Biochemist: A tryptophan stands out from a helix at this site on the target, DNA polymerase subunit beta from the TACK group, possibly just one domain of it.

The target sequence is: MQRNIPEKIIKTIERLISELSKKYKIKEVYLFGSYAKGVWIKTSDIDLVVVSDDFEGIDFMTRLDIINRIIWEKRIRPFIEVIPLTPKELEEKKKYSAVIMDAKKYWIRIL

The starting design, a 94-residue minibinder, is: ERRRRRRRYRAILRRRAEYLRRNRHEMTRRDLRRILEYLAEVVDDDGDEDDEDDDELDALRYLIFMIRMFFEDGDGDEEDFARRLARFIERALQ

Co-folded model of the target and the binder:
């Protein structure tokens, strides 16, 4: 458990993982962005990479729609920005995505 | 003032949803870039801590995120994406 992340934020992330686990076998979860860097303010979004083999065969935008519907319907707050990837896609993005290449330098493994 | 700001955000969201629905067949990446830039300015101007529980502000932030992810993905179809955004806005305004 990361001590520099507010407990409320950890609990919100755990709630999302619990809801996603009803549909997907979640393999890895990484926290990045303001909360991982320790530069958050009260209005900061929560940024996650969520990794599952079960995303295979589901196009990226459809993954986002499904996950964000869960977040809105279950009223999970603060709002969480989820980047849902397969393990293979994560390895590719570590090499070619500016967002992931930066985030991996400091991200915190939650799951 | 807070009430006025929330009404403004709802108006912005409604106009964006209508624009997306009406123009989805002609949507371009340049159009999406303009929407992203506009929304980013709206959110930056109003980044007040008092709005922490504002669903409308969260919806604006989500739109910014979705558009960024559309560009990061690179393979997305503009028409399909416009439809997805409009549906999200409609859910957020319920």
């Amino acid at each position: 458990m990361q001590r520099n992340i507010p407990e409320k934020i950890i609990k919100t992330i755990e709630r999302l993982i619990s809801e996603l686990s009803k549909k997907y076998k979640i393999k890895e979860v990484y926290l990045f962005g303001s909360y991982a860097k320790g530069v958050w303010i009260k209005t900061s979004d929560i940024d996650l990479v969520v990794v599952s083999d079960d995303f295979e065969g589901i196009d990226f935008m459809t993954r986002l729609d499904i996950i964000n519907r869960i977040i809105w319907e279950k009223r999970i707050r603060p709002f969480i920005e989820v980047i849902p990837l397969t393990p293979k896609e994560l390895e590719e993005k570590k090499k070619y995505s500016a967002v992931i290449m930066d985030a991996k330098k400091y991200w915190i493994r939650i799951l | 003032e807070r009430r006025r700001r929330r009404r403004r955000y709802r108006a912005i969201l409604r106009r964006r949803a209508e624009y997306l629905r009406r123009n989805r067949h002609e949507m371009t990446r340049r159009d999406l870039r303009r929407i992203l830039e506009y929304l980013a300015e709206v959110v930056d101007d109003d980044g007040d801590e008092d709005d922490e529980d504002d669903d409308e502000l969260d919806a604006l932030r989500y739109l910014i995120f979705m558009i960024r992810m559309f560009f990061e993905d690179g393979d997305g179809d503009e028409e399909d994406f416009a439809r997805r955004l409009a549906r999200f806005i409609e859910r957020a305004l319920q």

How do they meet?

Structural biologist: That tryptophan is the target's W72. Binder helices 3 and 4 run from it to a hydrophobic patch formed by target F60, M61 and L64. All structures here, and all verdicts on whether a swap helps, hurts or preserves binding, are computed rather than measured. Each step starts from the best design so far, the parent sequence.

Biochemist: What does E52Q+M69L do?

Structural biologist: That variant is predicted to bind far more weakly. In a binder loop, Q52 rests on target K42, which E52 only grazes. On helix 3, L69 keeps methionine's partners, target F60, L64 and I83, but binder M66 loses target L64. Branched leucine may fit less well, though the two swaps cannot be separated.

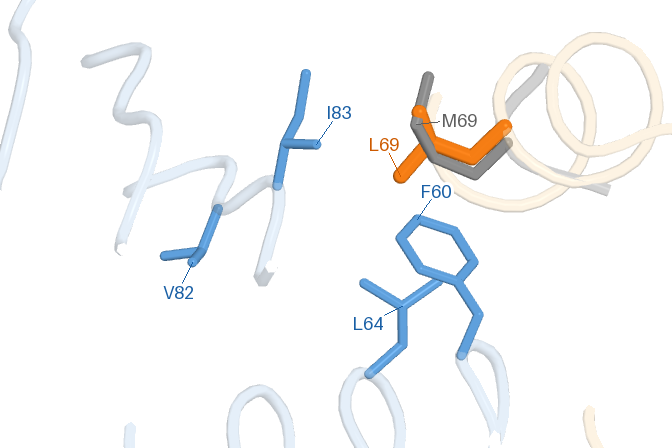
M69L is shown with the old side chain in gray, the new one in orange, and target F60, L64, V82 and I83 in blue. These views use one predicted model apiece and draw its polar contacts as dashes; some don't hold up in repeat predictions, and the text doesn't count them.

Biochemist: And R91F, on helix 4?

Structural biologist: It is predicted to bind more tightly and becomes the parent sequence. The arginine sits near target R69, positive against positive, whereas phenylalanine lies against target R69, W72 and E73. The swap probably both relieves repulsion and adds packing surface.

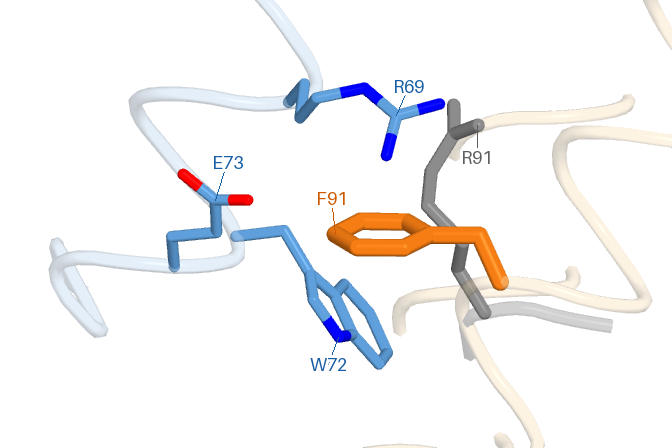
R91F is shown with target R69, W72 and E73.

Biochemist: What about Y62Q, on helix 3?

Structural biologist: This design is predicted to bind more weakly. Tyrosine spans target N68, W72 and F79. Glutamine keeps N68 and F79, and hydrogen bonds to the side chain and backbone of N68, but misses W72. Those bonds apparently cannot replace a broad aromatic ring.

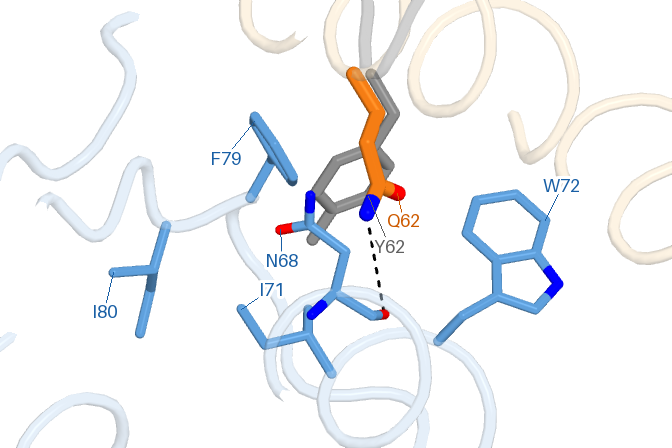
Y62Q is shown among target N68, I71, W72, F79 and I80.

Biochemist: How does E37A+A92Q fare?

Structural biologist: With both swaps, the binder is predicted to bind more weakly. Position 37, on helix 2, has no lasting target contact either way, and position 92, on helix 4, touches target W72 before and after. Binder A59 and Y62 lose that tryptophan, but this step alone cannot say which swap is responsible.

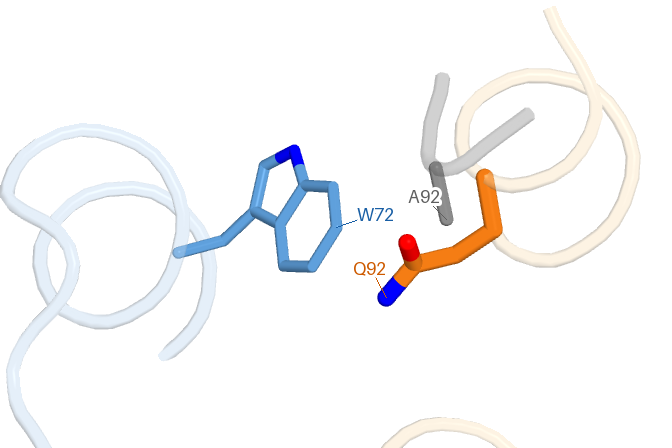
A92Q is shown beside target W72.

Biochemist: And A92Q by itself?

Structural biologist: Alone, it is predicted to bind more tightly, so it joins R91F in the parent sequence. Glutamine still meets target W72, perhaps covering more of the ring than alanine can. Binder F70 also gains target M61, and binder F88 gains target N68 and R69. This points to E37A as the liability in the previous step, possibly through an effect on the binder's own fold.

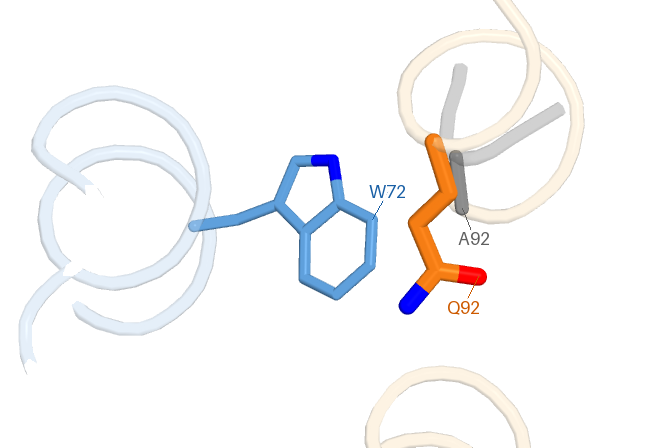
A92Q is shown with target W72.

Biochemist: What happens with F81P, on helix 4?

Structural biologist: It is predicted to bind far more weakly. Phenylalanine rests on target M61, while the proline variant cannot be placed reliably on the target. Proline removes the aromatic ring and lacks the backbone NH used in helical hydrogen bonds, so both packing and helix may suffer.

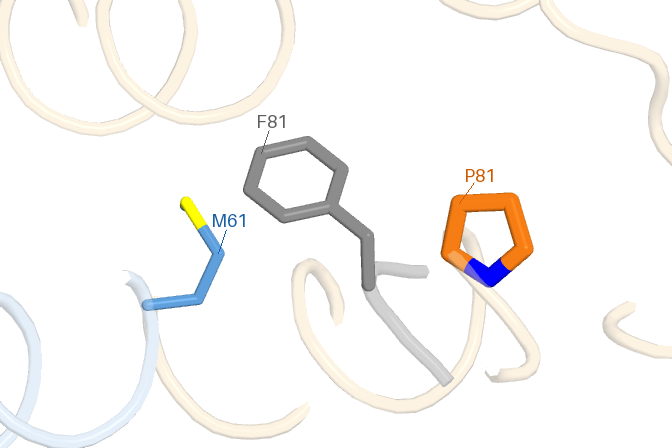
F81P is shown near target M61, with the variant laid onto the parent's pose.

Biochemist: Back at position 91, what does F91M give?

Structural biologist: A design predicted to bind far more weakly. Phenylalanine covers target R69 and W72, but methionine only brushes R69. Since methionine is also uncharged, removing the repulsion seems only part of the benefit of R91F; the flat ring itself probably matters.

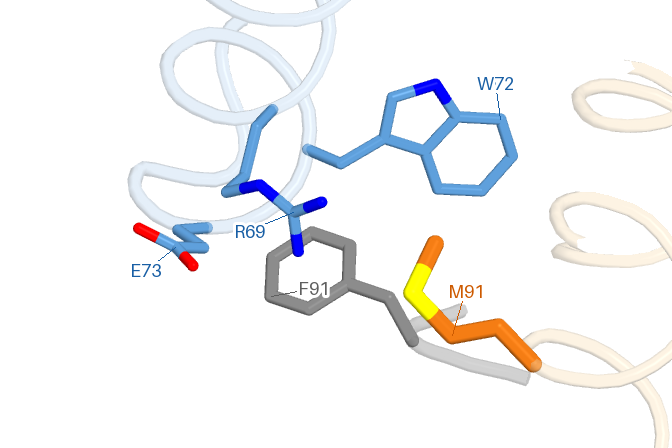
F91M is shown with target R69, W72 and E73.

Biochemist: What about F65H, on helix 3?

Structural biologist: The histidine version is predicted to bind far more weakly. It keeps phenylalanine's contact with target E81 and adds a hydrogen bond to the backbone of target V82, but gives up target L64. The salt bridge from binder R68 to target E81 also disappears. A smaller, polar ring is probably a poor partner for that leucine.

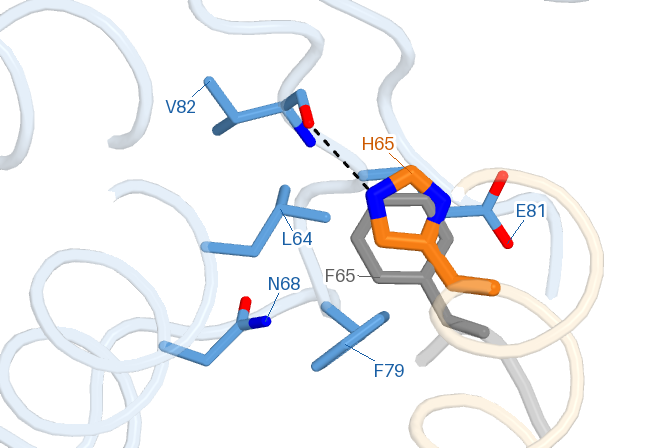
F65H is shown among target L64, N68, F79, E81 and V82.

Biochemist: And R61E+F70D, on the same helix?

Structural biologist: Together they are predicted to make it bind far more weakly, and in a different pose. Binder R61 leans on target F79, while E61 finds no steady partner. Binder F70 lies on target M61, while D70 ends up against target F60. Reversing one charge and putting another on a hydrophobic patch could each be costly.

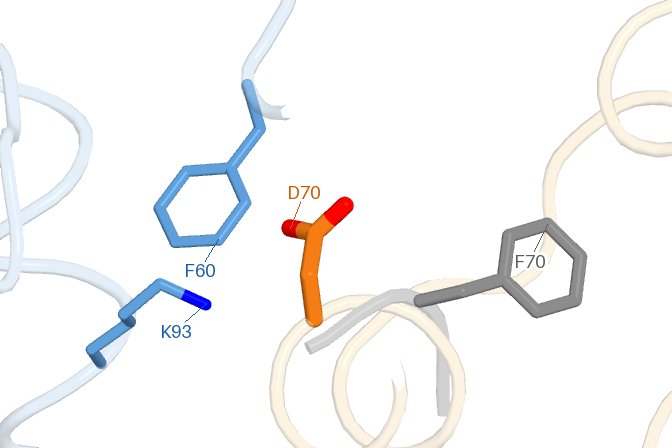
F70D is shown with target F60 and K93, with the old binder laid onto the new pose.

Biochemist: What comes of E52M+F65Q?

Structural biologist: This pair is predicted to bind far more weakly. In the parent, loop residue E52 forms a salt bridge with target K8, and binder F65 contacts target L64 and E81. The variant has no trustworthy pose from which to read new contacts. A polar residue failing at 65 would agree with F65H, though E52M may contribute.

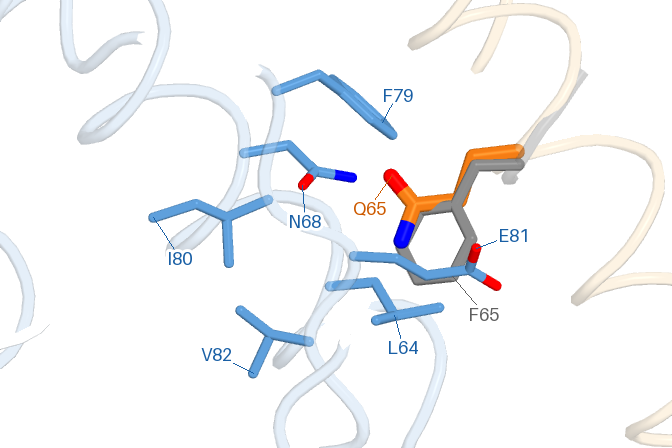
F65Q is shown among target L64, N68, F79, I80, E81 and V82.

Biochemist: How about F70L?

Structural biologist: With leucine there, it is predicted to bind far more weakly, and no dependable pose emerges. Phenylalanine sits against target M61, and aromatic rings often pair well with methionine's sulfur. Hydrophobicity alone appears insufficient here.

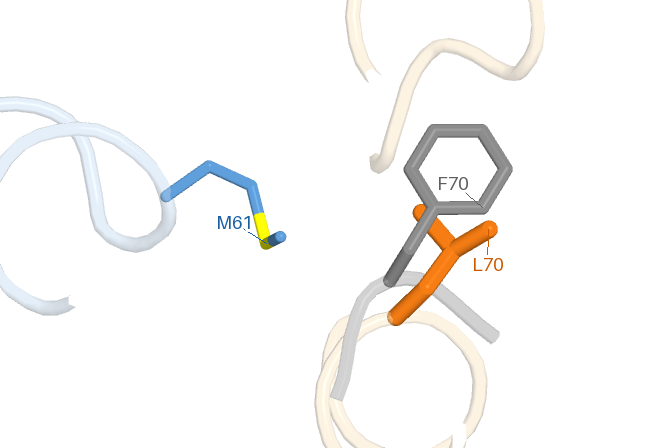
F70L is shown beside target M61.

Biochemist: What does Y62Q+Q92V do?

Structural biologist: It is predicted to bind more weakly. Of tyrosine's partners, target N68, W72 and F79, glutamine now keeps only F79. Valine at 92 still touches target W72. The result fits the earlier Y62Q step, leaving valine's own effect unknown.

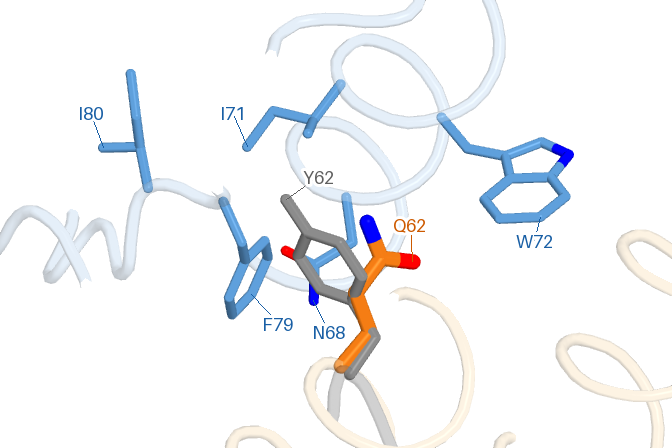
Y62Q is shown with target N68, I71, W72, F79 and I80.

Biochemist: And R87L, on helix 4?

Structural biologist: That swap is predicted to make the design bind far more weakly. Arginine only skims target R69, and leucine makes no persistent contact, so the local contacts do not explain the drop. Binder R84 loses target T62 and binder F88 loses target N68, which might reflect a shift of the helix.

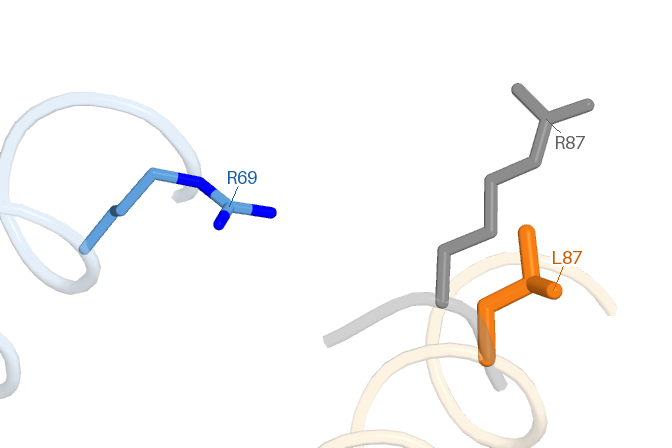
R87L is shown near target R69.

Biochemist: What about A59L, on helix 3?

Structural biologist: The prediction is that it binds far more weakly. Both side chains touch target W72, but with leucine, binder Y62 loses that ring, binder F70 loses target M61, and binder R84 loses its salt bridge to target D59. Although other contacts form, the extra bulk may keep the helices from seating as they do with alanine.

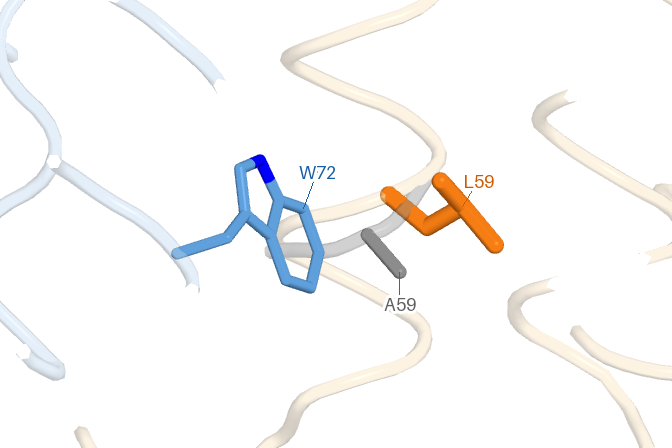
A59L is shown beside target W72.

Biochemist: How does F88H, on helix 4, turn out?

Structural biologist: It is predicted to bind more weakly. Phenylalanine lies across target N68 and R69, whereas histidine retains only N68. The larger, nonpolar ring probably covers that stretch of target helix better.

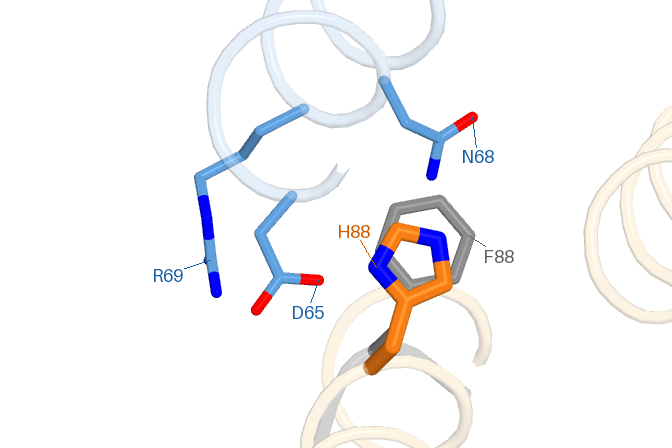
F88H is shown with target D65, N68 and R69.

Biochemist: And D58V+R84L?

Structural biologist: This combination is predicted to bind more tightly, and both swaps enter the parent sequence. On helix 3, D58 hardly reaches target W72 and F79, while valine settles against target W72 and R77. On helix 4, R84 has a salt bridge to target D59 and a hydrogen bond to target T62; leucine trades these for packing against target M61 and D65. Added nonpolar contact plausibly explains the gain, though neither swap can be credited alone. Binder Y62 loses target W72 here too, so that contact seems dispensable.

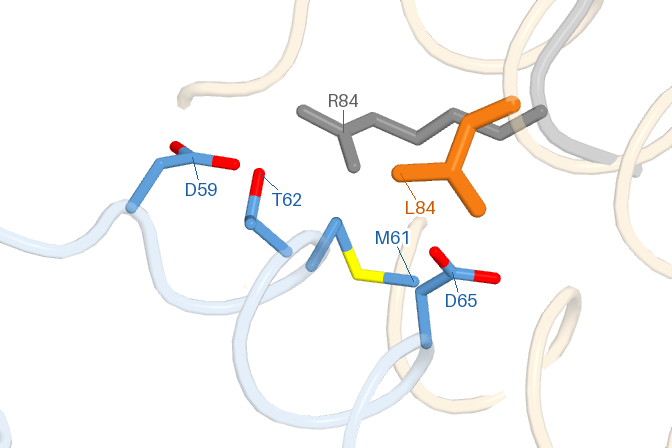
R84L is shown among target D59, M61, T62 and D65.

Biochemist: Which design is best overall?

Structural biologist: The one carrying D58V+R84L+R91F+A92Q. It is predicted to bind far more tightly than the starting design, with a confidently modelled interface.

Its sequence is: ERRRRRRRYRAILRRRAEYLRRNRHEMTRRDLRRILEYLAEVVDDDGDEDDEDDDELVALRYLIFMIRMFFEDGDGDEEDFARLLARFIEFQLQ

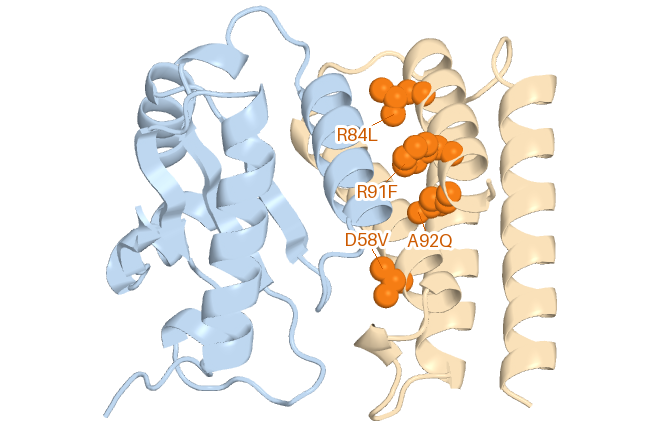
The whole final complex is shown with the target in pale blue, the binder in pale orange, and the side chains that differ from the start as orange spheres.

Biochemist: So what does this target want from a binder?

Structural biologist: The predictions favor surrounding target W72 with uncharged side chains: a small alanine at 59, phenylalanine at 91, glutamine at 92 and valine at 58, the last supported only together with leucine at 84. In the middle, they favor large aromatic rings, with binder Y62 on target N68 and F79, binder F65 on target L64 and E81, and binder F88 on target N68 and R69. Around target M61, they favor the hydrophobic cluster of binder M69, F70, F81 and L84. Salt bridges line the modelled rim, joining binder D55 to target R75 and R77, binder R61 to target D45, and binder R68 to target E81.

On the binder, the predictions disfavor trading those aromatic rings for smaller or polar groups, even when a hydrogen bond is gained, as well as extra bulk at 59, proline at 81 and a positive charge at 91. They also favor keeping binder R87 and probably E37, although those residues make little or no contact with the target.